# A helical minibinder against an ADF-H domain

The starting design was a 94-residue minibinder directed at an ADF-H domain-containing protein.

Target: MDESEIQEKLKNGWIKSRLYIEIMAGEKQLAEDALKEHVRKLKDVKDSVVLNEKYEGIQEVQNPPKGIKQAFSEVVQIDLLARNIDTLLYIVIFYAPSAVEVLEPHDLKIGIEQVQTVMNSVADLVHRFAASGLGGVVISTQQKPQA

Starting binder: NKLLKMIGEVFLKNMHQAAMTYLGLFKSEFKKDPSEAKEILKNVKEFEKEFLKDFKKLAKIFLGDDPELIKMYEKVKEKIKKEFKEFKDFLKKQ

Structure prediction before any mutation:
Amino acid sequence: MDESEIQEKLKNGWIKSRLYIEIMAGEKQLAEDALKEHVRKLKDVKDSVVLNEKYEGIQEVQNPPKGIKQAFSEVVQIDLLARNIDTLLYIVIFYAPSAVEVLEPHDLKIGIEQVQTVMNSVADLVHRFAASGLGGVVISTQQKPQA
Amino acid sequence: NKLLKMIGEVFLKNMHQAAMTYLGLFKSEFKKDPSEAKEILKNVKEFEKEFLKDFKKLAKIFLGDDPELIKMYEKVKEKIKKEFKEFKDFLKKQ
């Protein structure tokens, strides 16, 4: 997709974002293959266009999980266009990037029904955390903001 | 709520993937040094116990009382236990 097509989509309400997606495995080739397969599935998401993929290179994990002597990870940086905020939300939920940067447009119009749905969902999750019987670690992350 | 149902489904998918990632890490440890089978078995048992405990606790938050999601949770849990059992049984024969 060339720059003029990108600008036309942005004018039509599409959203350009940058995602950072990470994977870990016990072997370098396994980590790379799994990350590429994850990206391949992402490229099939309807109402979205992957613009660029930058694989940052396989790194050995310096502090591997308990009981693991060696693990490898890789991050891929994905630039994409999503048709609207619903599509972007779907991608973030189902493809679980470690970080998301919304790049364009600077101003975005969102329907009040969607704002209400997102806000109610966040409120419900927070309420479930407060009501849960989870151990101290999860409960301690549910602290109220200080005045 | 459609968004909360999507989040519950993703939670189940991600927990299954996390379990399979860790199982893969333990399999790689054995491949690299088969003489460590007993120590790896010990570590797999400890991981599985803590993982299933955390999975149950987090499921109460992410799934709520949705009966369809709870049914999916039970299926995912049994699949995880089966995969770990197969690898543990393999390690015991080493």

The beginning of the binder's first helix lay against a largely hydrophobic helical surface that included target Ile93, Phe94 and Leu125. Its far end met two target loops, around Gly26 and Lys69, while the second helix reached target Phe129. All structures and outcomes described here were predicted, and none was tested experimentally. Each mutant was compared with its parent, the best design up to that point.

## The target loops and the helical surface

The first mutant changed Glu29 to Asp and Lys32 to Arg. Glu29 had touched target Ile68 and Lys69 and hydrogen-bonded to the backbone of Lys69 and Gln70; Lys32 had bonded to target Gln70 and the Gly26 backbone. The substitutions were predicted to enhance affinity greatly, and this mutant became the parent. Asp29 kept the backbone bonds, Arg32 added one to the target's Gln70 backbone, and binder Glu36 and Glu39 engaged target Lys69. Arginine's branched tip may have bridged the loops better, although neither mutation was tested alone.

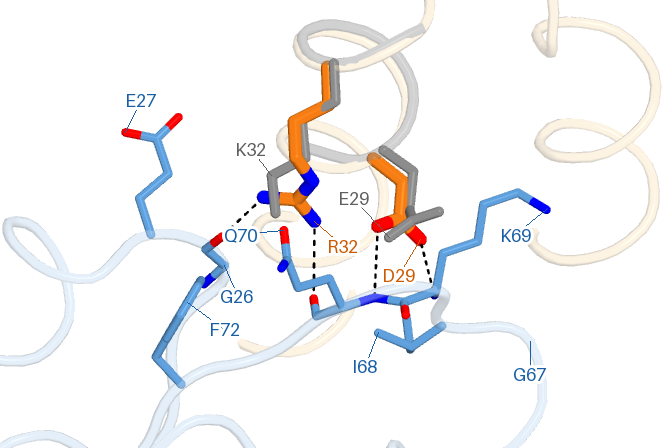
Glu29 to Asp and Lys32 to Arg near target Gly26, Lys69 and Gln70, with old side chains gray, new ones orange and target residues blue. These views use one predicted model apiece and draw its polar contacts as dashes; a bond that most other predictions lack is treated as absent in the text.

Next, Thr21 was changed to Leu and Phe62 to Trp. In the parent they only grazed target Met24 and Arg128, respectively. Adding these mutations was expected to weaken binding. Leu21 rested against target Met24 and Trp62 against Leu125, Arg128 and Phe129, but binder Asn1 and Leu3 lost contacts. The extra bulk may have displaced the start of helix 1.

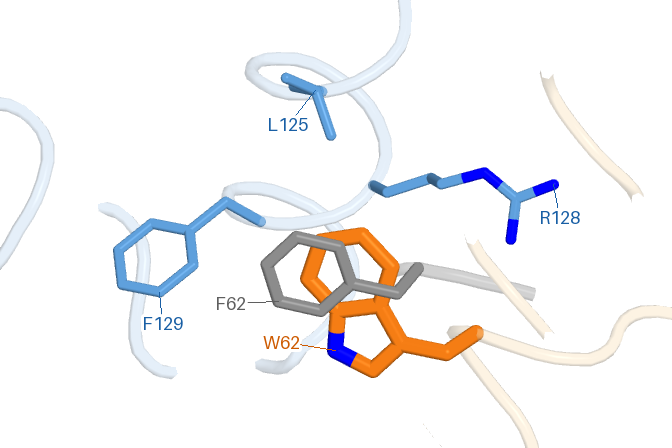
Phe62 to Trp beside target Leu125, Arg128 and Phe129.

Arg32, which linked the backbones of target Gly26 and Gln70, was then changed to Asn. Carrying this mutation, the binder was severely impaired in predicted binding. Asn32 still bonded to the target's Gln70 side chain but reached neither backbone. Asparagine was probably too short to span the loops, and it also lacked the positive charge.

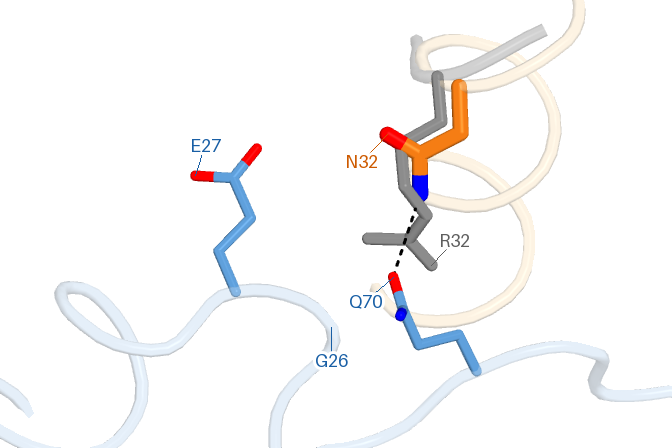
Arg32 to Asn near target Gly26, Glu27 and Gln70.

Another mutant combined Glu36 to Lys with Leu63 to Met. Glu36 had leaned on target Lys69, and Leu63 had brushed target Arg128. The substitutions were about neutral for predicted affinity, so the parent was retained. Lys36 made no lasting contact and Met63 stayed peripheral, suggesting that neither position contributed much.

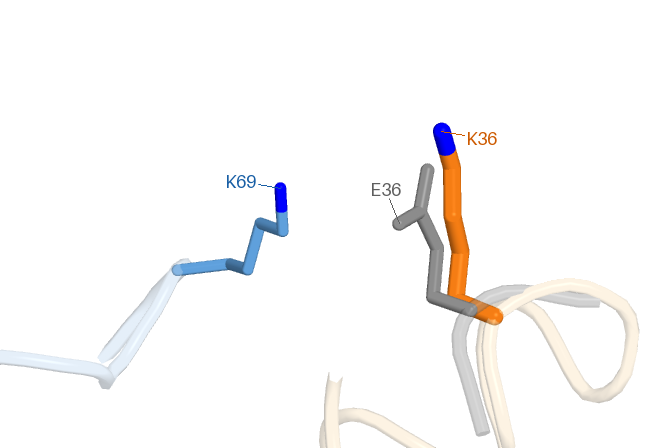
Glu36 to Lys beside target Lys69.

Asn14 to Ser was paired with Asp29 to Tyr. Asn14 had lightly touched target Ile93 and Ala96, whereas Asp29 bonded to the backbone of target Lys69 and Gln70. These mutations were expected to make binding far weaker. The binder could no longer be placed reliably, so no new contacts could be assigned. A bulky ring replacing a small carboxylate against the loop was a plausible cause, though Ser14 could not be excluded.

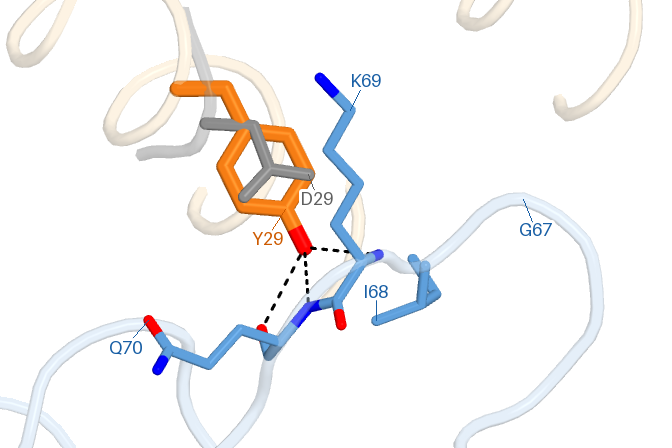
Asp29 to Tyr beside target Gly67, Ile68, Lys69 and Gln70.

The following mutant changed Leu4 to Gln and returned Asp29 to Glu. Leu4 had lain against target Ser121, Asp124 and Leu125, and Asp29 against the Lys69 loop. With both, the binder was impaired in modelled binding. Gln4 made only glancing contacts. Glu29 preserved the backbone bonds, but binder Glu36 and Glu39 lost target Lys69, and binder Asn43 lost its bond to target Gly67. Poorer hydrophobic contact, a longer acid holding the loop away, or both could have been responsible.

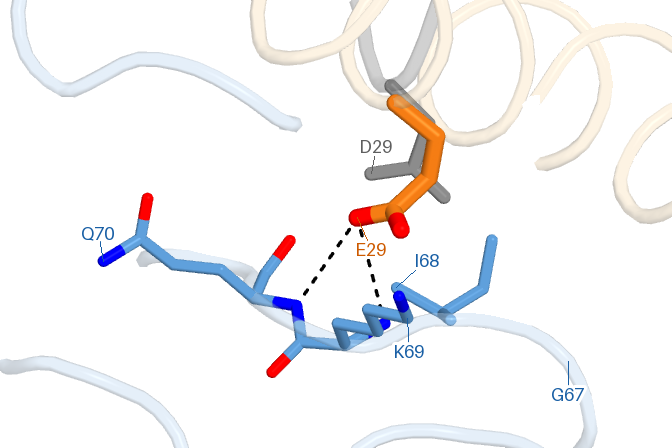
Asp29 to Glu beside target Gly67, Ile68, Lys69 and Gln70.

## Positions around the contact patches

Asp54, in helix 2, had no persistent contact with the target and was changed to Glu. The substitution was essentially neutral for predicted affinity. Glu54 likewise stayed clear of the target and preserved the charge, which probably explained the result.

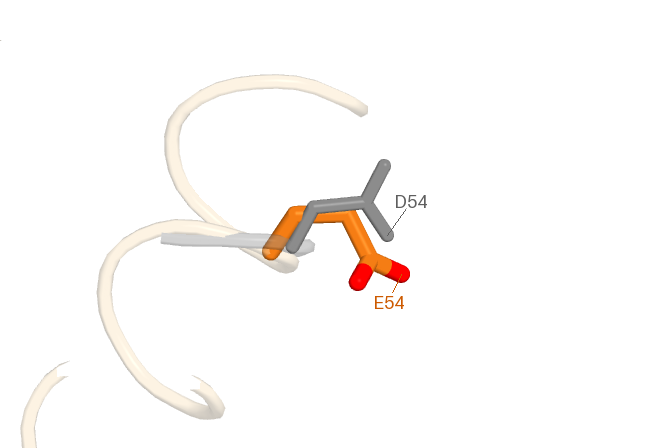
Asp54 to Glu, with no target residue near enough to be drawn.

Leu3 to Glu was combined with Arg32 to Met. Leu3 had nestled among target Leu89, Thr117, Val118 and Ser121, while Arg32 joined the two target loops. Adding these mutations was predicted to weaken binding greatly, and no dependable binding arrangement emerged. Either could have done the damage: glutamate brought charge to a mostly nonpolar site, and methionine could not donate arginine's hydrogen bonds.

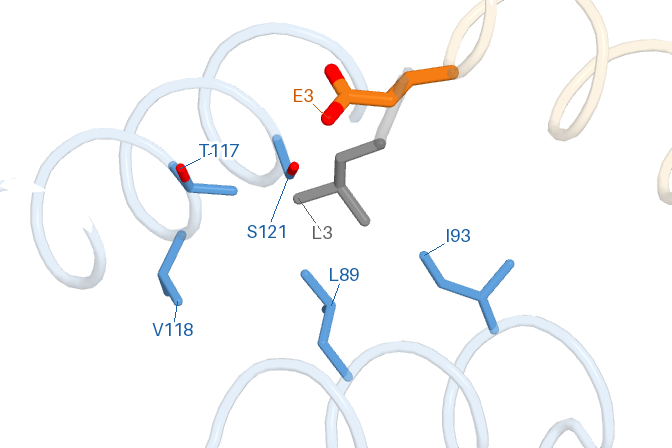
Leu3 to Glu among target Leu89, Thr117, Val118 and Ser121.

Phe26, which touched target Ile68, was next changed to His, and Ser28, which touched target Gly26, to Asn. Carrying the pair, the binder had poorer predicted binding than its parent. Both contacts survived, and Asn28 also reached target Glu27, so the local contacts did not explain the decline. Histidine may simply have been a less hydrophobic partner for isoleucine.

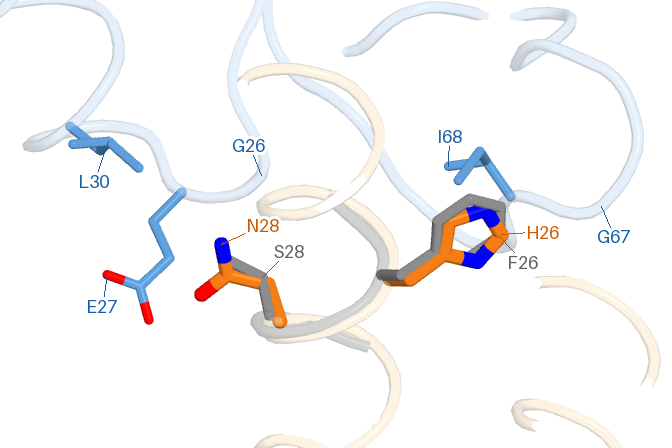
Ser28 to Asn and Phe26 to His near target Gly26, Glu27 and Ile68.

## Helix 1 opposite target Ile93 and Phe94

Val10, which sat directly against target Ile93 and Phe94, was changed to Gly. The substitution greatly enhanced predicted affinity, and this mutant became the parent. Gly10 itself scarcely met the target, but binder Ile7 now contacted target Ile93 and Leu125, and binder Met6 regained target Tyr90. Binder Lys13 and Asn14 also hydrogen-bonded to the target backbone in this design. Glycine usually destabilizes a helix, but removing the branched valine apparently let this one settle closer.

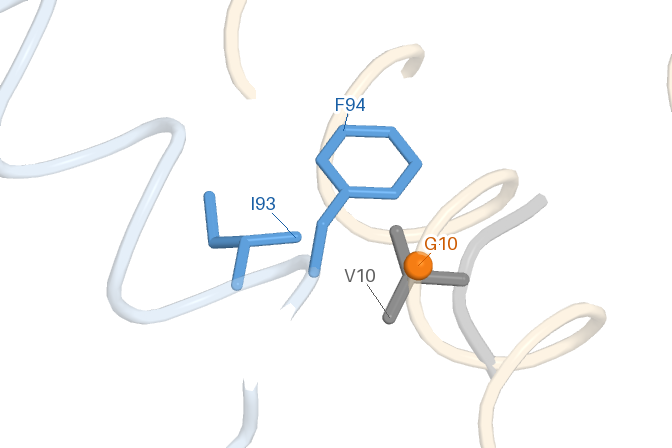
Val10 to Gly opposite target Ile93 and Phe94.

Lys13 was then changed to Ile and Asn14 to His. They had bonded to the backbone of target Phe94 and Ile93, respectively. Adding these mutations was expected to make little difference to binding. Ile13 exchanged its bond for nonpolar contact with target Phe94, while His14 kept its bond and touched target Phe94 and Ala96. The gains and losses may have balanced.

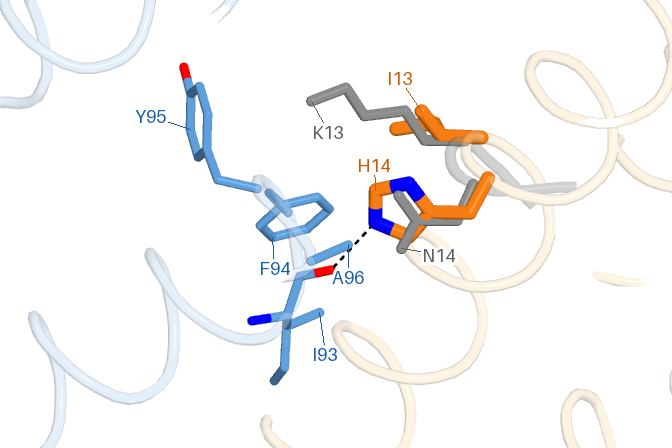
Lys13 to Ile and Asn14 to His near target Ile93, Phe94 and Ala96.

## Helix 2 opposite target Arg128 and Phe129

Ile61 was shortened to Val. It had contacted target Arg128, Phe129, Ser132 and Leu134, and its backbone bonded to Arg128. Carrying Val61, the binder was about unchanged in predicted binding. Valine lost target Ser132 and Leu134 but kept the rest, suggesting that those outer contacts were dispensable.

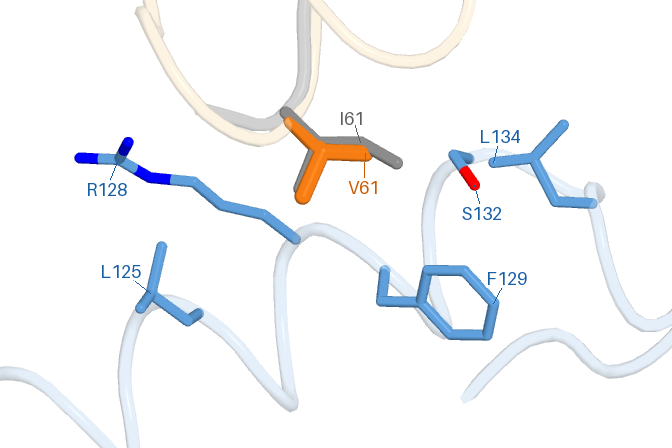
Ile61 to Val near target Arg128, Phe129, Ser132 and Leu134.

Leu63, only marginally in contact with target Arg128, was changed to Val. The substitution had no appreciable effect on predicted affinity. Val63 remained at the margin, although binder Phe62 moved against target Leu125. As with methionine earlier, this position seemed tolerant of another hydrophobic side chain.

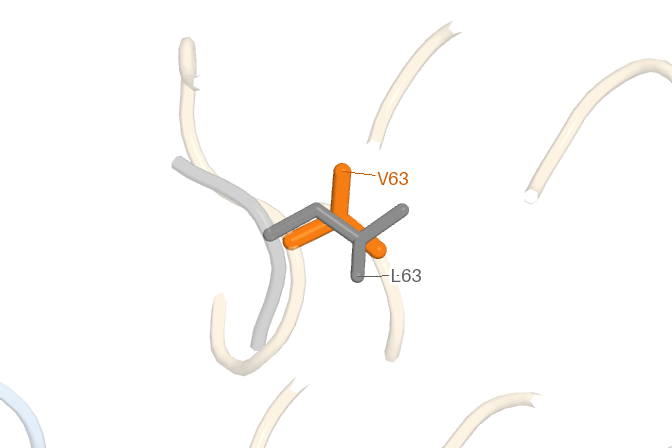
Leu63 to Val, with no target residue near enough to be drawn.

Gln17 to Ser was introduced with Phe62 to Tyr. Gln17 had no stable target partner, and Phe62 skimmed target Leu125 and Arg128. Together they were expected to leave binding much the same. Ser17 and Tyr62 reproduced this sparse pattern, so there was probably little to gain or lose.

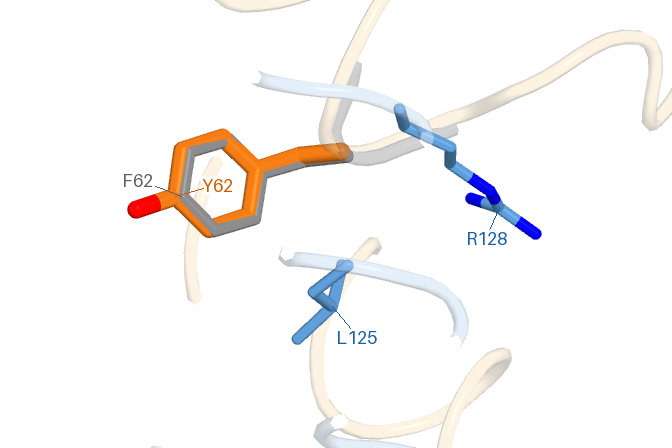
Phe62 to Tyr beside target Leu125 and Arg128.

Glu36 to Leu was paired with Ile61 to Asp. Glu36 now had a salt bridge with target Lys69, and Ile61 covered the patch around target Phe129. With these mutations, the binder was impaired in predicted binding. Leu36 lost the bridge. Asp61 kept its backbone bond and its contact with target Phe129 and bonded to Ser132, but gave up close contact with Arg128 and Leu134. Since lysine at 36 had been tolerated in an earlier parent, a charge against Phe129 was the likelier, though unproven, cause.

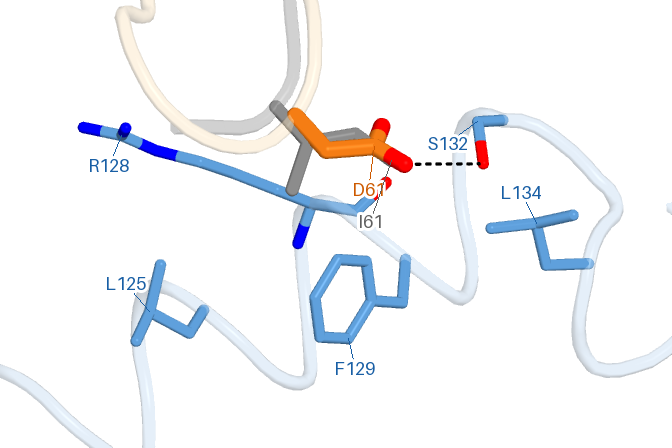
Ile61 to Asp near target Arg128, Phe129, Ser132 and Leu134.

Phe62, lightly touching target Leu125 and Arg128, was also changed to Tyr on its own. This substitution was roughly neutral for predicted affinity. Tyr62 met target Phe129 here, but its added hydroxyl apparently offered no advantage.

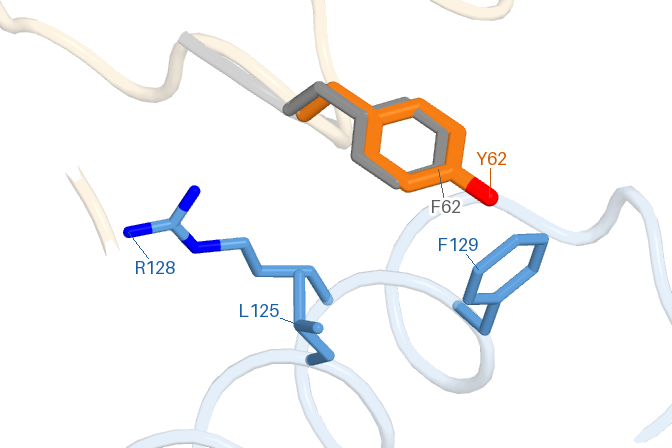
Phe62 to Tyr beside target Leu125, Arg128 and Phe129.

## What the target wants from a binder

The best design carried Val10 to Gly, Glu29 to Asp and Lys32 to Arg, and was predicted to bind far better than the starting design.

Final binder: NKLLKMIGEGFLKNMHQAAMTYLGLFKSDFKRDPSEAKEILKNVKEFEKEFLKDFKKLAKIFLGDDPELIKMYEKVKEKIKKEFKEFKDFLKKQ

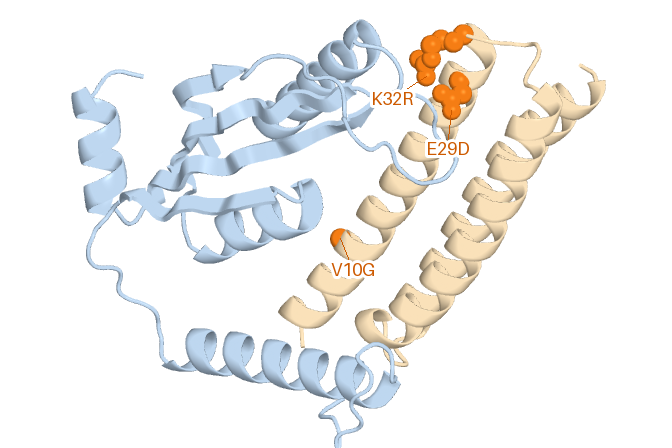
The final complex, with the target pale blue, the binder pale orange and side chains that differ from the start as orange spheres.

At the target's helical surface, the predictions favored hydrophobic side chains at binder positions 3, 4, 6 and 7, with glycine at 10 leaving room for target Ile93 and Phe94. At the target loops, they favored a short acid at binder position 29 to accept backbone hydrogen bonds, and arginine at 32 to span target Gly26 and Gln70. Against target Phe129, either isoleucine or valine served at binder position 61.

The clearest changes to avoid were shortening Arg32 to Asn and restoring valine at 10. Paired mutations argued less directly against charge at binder positions 3 and 61, polar residues at 4 and 26, methionine at 32, tyrosine at 29 and tryptophan at 62. More contact at a mutated position did not reliably improve predicted binding; what seemed to count was whether the side chain let the rest of the interface fit.